# Antibody interactions with a Nostoc DUF6985 domain

The target was a DUF6985 domain-containing protein from an unclassified Nostoc.

Target sequence: MKPDTLEKVLATLRTDNFGAIEASIYFAKFDKNVRLAVDKELDAYDKRCIQTFFAWGETLFTKLQQASFQYYQAHLDSIGEPIEIASAEIWNHCQPMNIHFLSSQQDSLSTFIDVELECDWEIEHGMQWLVKNTDELVFVAPYNGHADPDCKLDLSWWNFA

Starting antibody Fv, numbered sequentially along its heavy (H:) and light (L:) chains: VH: QVQLQQPGAELVKPGASVKMSCKASGYTFTPHIITWVKQRPGQGLEWIGDIITDKGKTNYNEKFKSKATLTVDTSSSTAYMQLRSLTSEDSAVYYCARSPPGSWSSRGRLYYWGQGTSVTVSS VL: DIVLTQSPVSLAVSLGQRATISCRASESVIEFGDTFLYWYQQKPGQAPKLLIYRASKLASGIPARFSGSGSRTDFTLTIHPVEADDVATYYCQQYVDDITTFGGGTKLEIK

Modelled complex:
Amino acid sequence: MKPDTLEKVLATLRTDNFGAIEASIYFAKFDKNVRLAVDKELDAYDKRCIQTFFAWGETLFTKLQQASFQYYQAHLDSIGEPIEIASAEIWNHCQPMNIHFLSSQQDSLSTFIDVELECDWEIEHGMQWLVKNTDELVFVAPYNGHADPDCKLDLSWWNFA
Amino acid sequence: QVQLQQPGAELVKPGASVKMSCKASGYTFTPHIITWVKQRPGQGLEWIGDIITDKGKTNYNEKFKSKATLTVDTSSSTAYMQLRSLTSEDSAVYYCARSPPGSWSSRGRLYYWGQGTSVTVSS
Amino acid sequence: DIVLTQSPVSLAVSLGQRATISCRASESVIEFGDTFLYWYQQKPGQAPKLLIYRASKLASGIPARFSGSGSRTDFTLTIHPVEADDVATYYCQQYVDDITTFGGGTKLEIK
């Protein structure tokens, strides 16, 4: 089943062995079901986020492609290796693994969707996207465990958004 | 540079308990899972259980629920496993292991391993 | 729990040749669209070392002569060409529903 509607996502809710609530959500860009982490009961904000996620379109993915490629370039440059993947090919070298909806204390009207990806060029940290609404990149970086929609990260950490 | 340090050996008597440590270093603190694995001499690997370091939530192999207790001390970055009511069947090497830093996608991927604690239960 | 059955239990392979190790799962090891199957190498007296994750992806620092393949329940670790340093026991592992199980192991020797 492809959980590609709010109703289908809600039908996949379960509790894992650590007591965390999780669901399955279909990521059409990658033709893949992805884990959705739920911090608590799935509430009205979470439902808005699900609807926002399904409204993501090519304008956003063009921005994500550019930012993700810049991460790739910066990583290779940092280890002294030449670029071998074209920008148009970047999606063949990463995949989403987990999605988390984050609440902002500063902006309760917007949605903030955190995506964790595996990527071929950096297998230890992978890649993190934090997207505001349908078109604004807050964070595109190596995964570092931060999930802060207000983006109070140390400026020394890479952010290609 | 992630390192998991375990004591090398423990000699214990039947019926006693033993508590062994797994001290982590070389990484930024983030929630992650420490996995404990048993290996008897000349035998395969057997999963004991997992502990999440931020709040100490655990998930045990059913076979080990009455045998093992996993804990964590986040202030010292040390995970512990206590084995109780020891018998000769508990003589084994016990490993701690963990995934790369801080993500859902690395769960189950045991990239970092301690060198193991050899427990000998002598009757 | 998902049972992993490895075959063969042991094998002997000439230097430079291909070693093929099988791991069969009693149930699918796919969760949320991802395959949670891993391969480890263990040399005598040492901790296991991760070789392959997600069935087919090479772990950091592992030579390209190691490769993994398979889907759902049937998986293969391939070593080609086999080198003397590859003498070890190899284990598959799965992680579905937060439960880890290991295969019984396959011992590789040089002919």

All structures and binding effects described here were computational predictions rather than laboratory measurements.

## CDR-H3 and CDR-L1

The first mutant carried H:W104F + L:F32D. H:W104 had rested against target residues R35, M97 and N98, with a backbone hydrogen bond to E116, while L:F32 covered R14, E22, A23, S24, V34 and R35. The mutant was predicted to bind less readily than the baseline, here the starting design. H:F104 retained only R35, and L:D32 merely grazed K32 and N33. Lost aromatic packing was a likely cause, though neither mutation could be blamed individually.

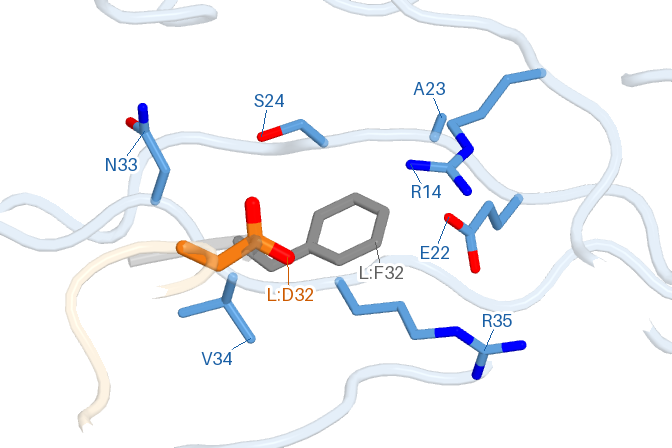
L:F32D near target R14, E22, S24 and R35, with the old side chain gray, the new one orange and target residues blue. Only one of the repeated predictions is pictured each time, with dashes for its possible hydrogen bonds; some don't hold up in repeat predictions, and the text doesn't count them.

H:S103R + L:F32S replaced the same phenylalanine, along with a serine that hydrogen-bonded to target E116 and touched Y143. The modelled interface became much weaker. H:R103 gained a salt bridge to E116 and hydrogen bonds to the backbone of I123, E124 and H125. L:S32 bonded to E22 but packed only against R35, and L:E31 lost its salt bridge to R14. The new polar contacts apparently could not offset the costs of this pair.

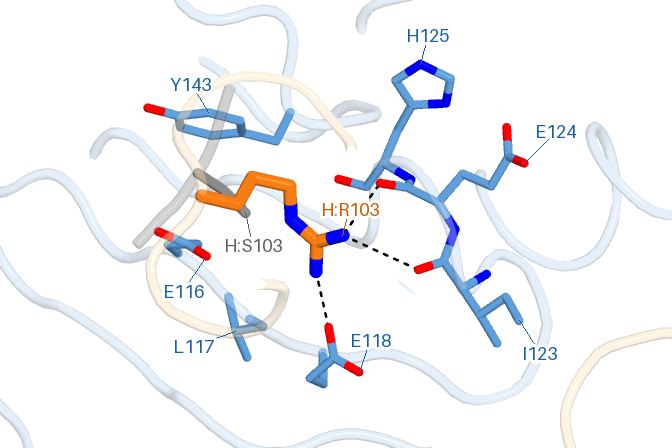
H:S103R beside target E116, I123, E124, H125 and Y143.

In H:S105A + L:D34T, both original residues touched target M97; the serine also hydrogen-bonded to E116, and the aspartate formed a salt bridge with K32. This mutant was expected to roughly equal the baseline and was not adopted. Both replacements still met M97. H:A105 lacked the bonds to E116, and L:T34 held K32 through a hydrogen bond. The two changes could have been neutral or offsetting.

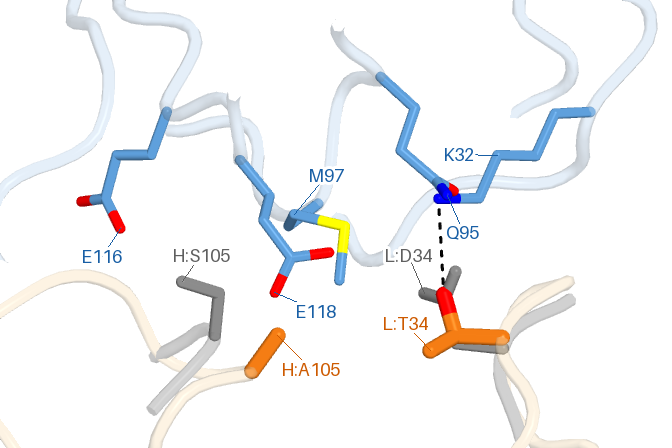
L:D34T and H:S105A near target K32, M97 and E116.

L:F32L changed only the ring spanning the target patch from R14 to R35. Predicted binding was looser. Leucine reached just R14, E22 and R35, the antibody shifted, and the salt bridges from L:E31 to R14 and L:K57 to D120 disappeared. Hydrophobicity alone seemed insufficient: the broad, flat ring probably helped seat the antibody.

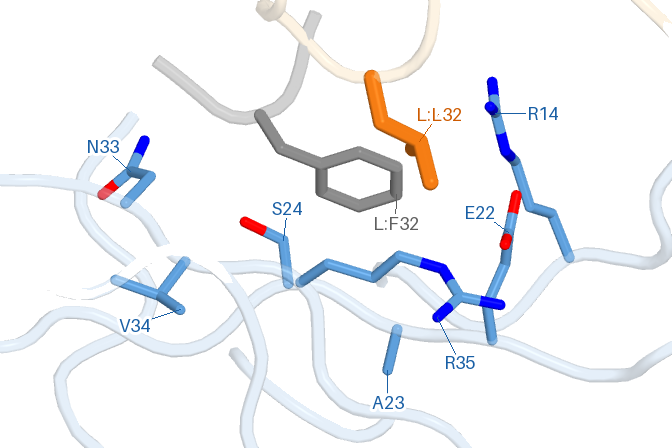
L:F32L among target R14, E22, A23, S24, V34 and R35.

## Around the edges of the site

H:T30I altered a CDR-H1 residue lying against target N144 and G145. The modelled interface was about as stable as before. Isoleucine touched only N144, suggesting that extra hydrophobic bulk had little to gain here.

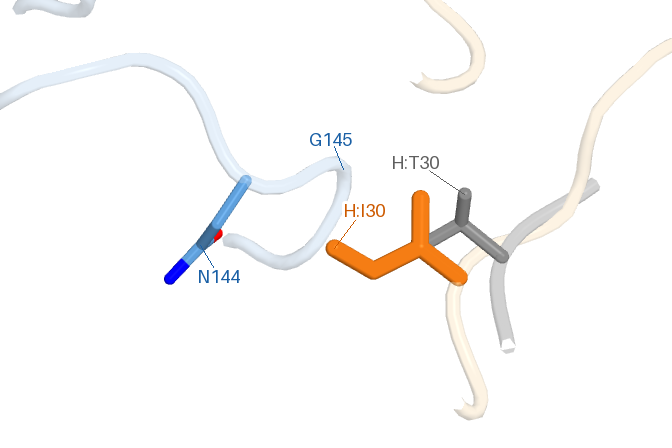
H:T30I next to target N144 and G145.

L:Y95F removed the hydroxyl from a CDR-L3 tyrosine that only brushed target F18. Computed affinity was essentially unchanged. Phenylalanine made no lasting contact, so the hydroxyl probably contributed little.

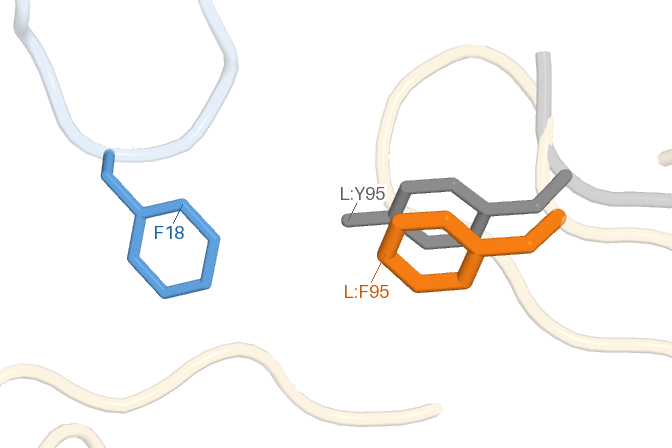
L:Y95F near target F18.

H:R107G + L:L58E replaced a CDR-H3 arginine close to the similarly charged target R35 and a CDR-L2 leucine that skimmed I123. The antibody was predicted to bind much as before. Neither new residue contacted the target consistently, while H:W104 lost N98 and E116, and L:F32 lost R14. Those losses may have cancelled any relief from charge repulsion.

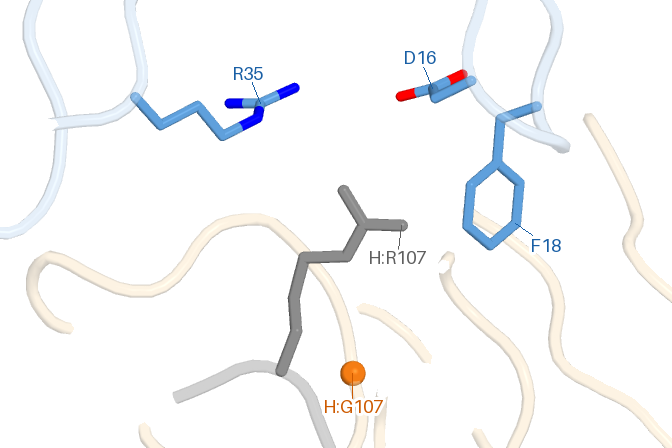
H:R107G near target D16, F18 and R35.

## The K32 and M97 patch and the flanking loops

L:D34T, now alone, replaced the aspartate that paired with target K32 and touched M97. The modelled interface became stronger, and this mutant became the baseline. Threonine hydrogen-bonded to K32 and preserved the M97 contact. A neutral side chain with both a hydroxyl and a methyl group may have suited this mixed surface better than a carboxylate, which is costly to strip of water.

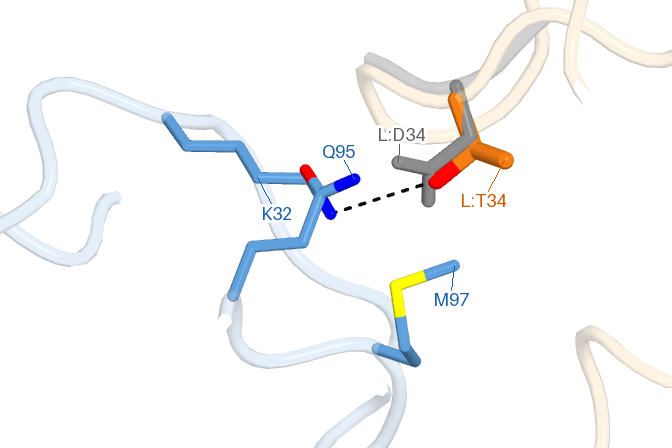
L:D34T beside target K32, Q95 and M97.

H:S105T + L:D98N changed two residues. In the new baseline, H:S105 touched only target M97. L:D98, in CDR-L3, packed against N17 and F18 and hydrogen-bonded to the N17 backbone, despite lying near the acidic D16. The mutant was expected to fall short of the baseline. H:T105 kept M97, but L:N98 retained only F18. Losing N17 may have outweighed the removal of repulsion, although the threonine could also have contributed.

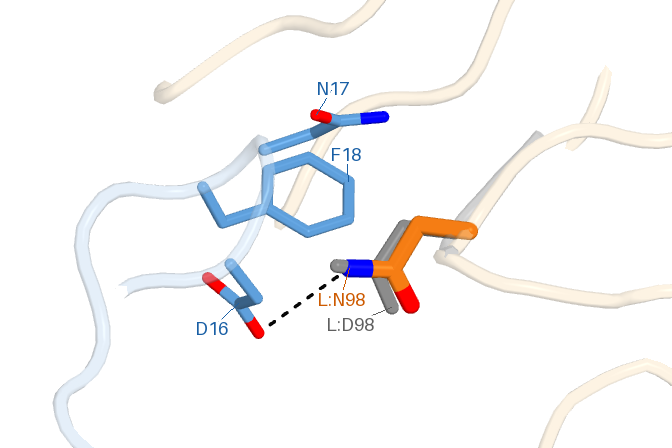
L:D98N near target D16, N17 and F18.

H:Y112R replaced a CDR-H3 tyrosine hydrogen-bonded to target E124. Binding was predicted to loosen. Arginine scarcely contacted the glutamate and formed no salt bridge. Opposite charge evidently could not substitute for a well-placed hydroxyl.

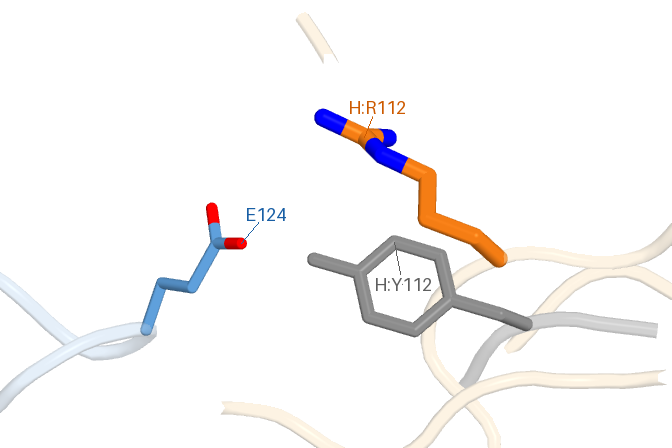
H:Y112R beside target E124.

## CDR-H3 and CDR-L1 revisited

H:P101E + L:G33D replaced a proline then resting against target H125 and a glycine in faint contact with K32 and N33. The modelled interface was far more stable, and both mutations joined L:D34T in the baseline. H:E101 still lay against H125, while L:D33 packed against N33 and hydrogen-bonded to its side chain and backbone. These new bonds offered a plausible explanation, but neither mutation was tested alone.

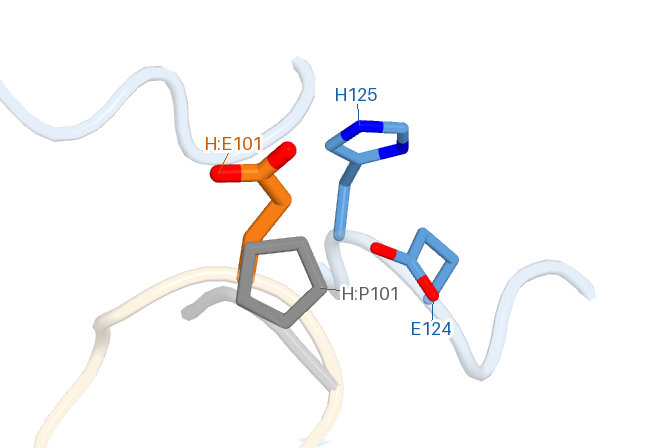
H:P101E next to target E124 and H125.

H:S105A removed the hydroxyl from the serine touching target M97. Predicted affinity stayed about the same. Alanine preserved that contact, suggesting that the hydroxyl was dispensable in this baseline. The contacts did not explain why pairing it with L:D34T had earlier yielded no gain.

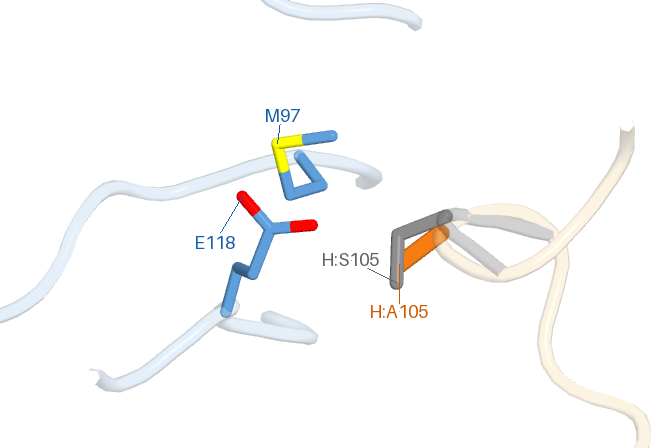
H:S105A near target M97 and E118.

H:W104Y + H:R109M changed the tryptophan lying across target R35, M97 and N98 and an arginine salt-bridged to E118. The mutant was predicted to bind about as readily as the baseline and was not adopted. Tyrosine kept all three packing partners but lost the backbone bond to E116, and methionine only grazed E118 and I123. New hydrogen bonds from H:S103 to E116 may have compensated.

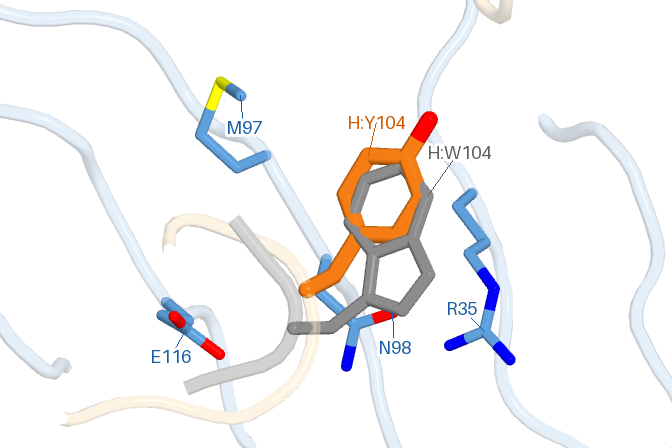
H:W104Y among target R35, M97, N98 and E116.

L:E31L replaced a glutamate that formed a salt bridge with target R14 but sat close to E22. The modelled interface was neither clearly stronger nor weaker, so the baseline stood. Leucine hardly reached R14; attraction and repulsion had perhaps been removed together.

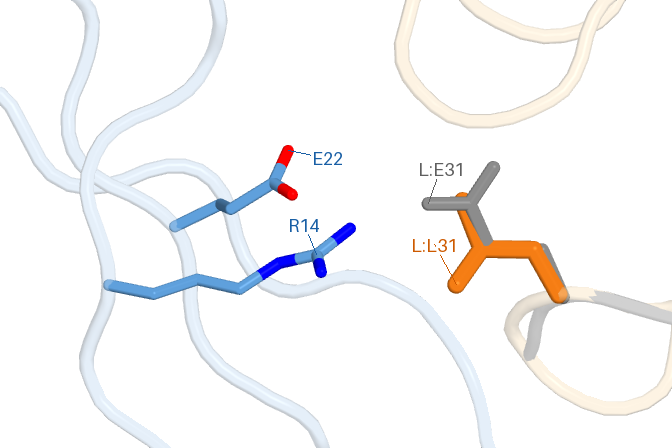
L:E31L near target R14 and E22.

## The interface as a whole

The best design carried H:P101E + L:G33D + L:D34T and was predicted to bind far better than the starting antibody, with a confidently modelled interface.

Final sequence: VH: QVQLQQPGAELVKPGASVKMSCKASGYTFTPHIITWVKQRPGQGLEWIGDIITDKGKTNYNEKFKSKATLTVDTSSSTAYMQLRSLTSEDSAVYYCARSPEGSWSSRGRLYYWGQGTSVTVSS VL: DIVLTQSPVSLAVSLGQRATISCRASESVIEFDTTFLYWYQQKPGQAPKLLIYRASKLASGIPARFSGSGSRTDFTLTIHPVEADDVATYYCQQYVDDITTFGGGTKLEIK

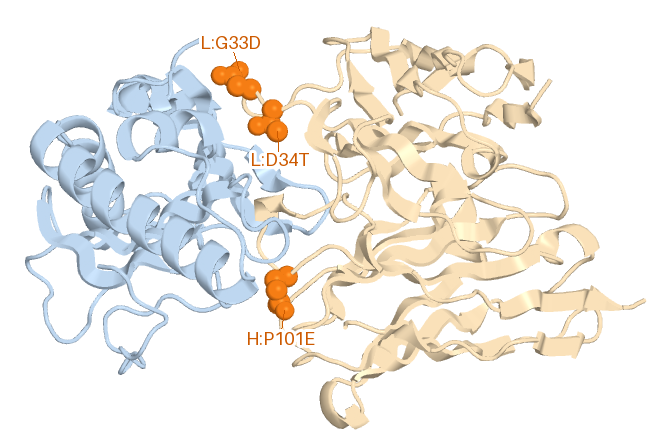
The final complex, with the target pale blue, the antibody pale orange and the side chains differing from the start as orange spheres.

The predictions favored a broad aromatic ring at L:32, over target E22, S24, V34 and R35; every mutant lacking it fared worse. Beside it, they favored threonine at L:34 for K32 and M97, and aspartate at L:33 for N33, the latter tested only with glutamate at H:101 against H125.

In CDR-H3, the models supported a large aromatic at H:104 across R35, M97 and N98, a small residue at H:105, and tyrosine at H:112 for E124. Aspartate at L:98 appeared worth keeping for N17. H:I33, H:D50, H:I52 and H:N59 packed around F18, while L:D97, L:R54 and L:K57 paired with R14, E118 and D120, respectively, although none of these antibody residues was varied.

The predictions argued against shrinking L:F32 or introducing arginine merely because a target acid lay nearby. Well-placed packing and hydrogen bonds appeared to matter more than the number of salt bridges.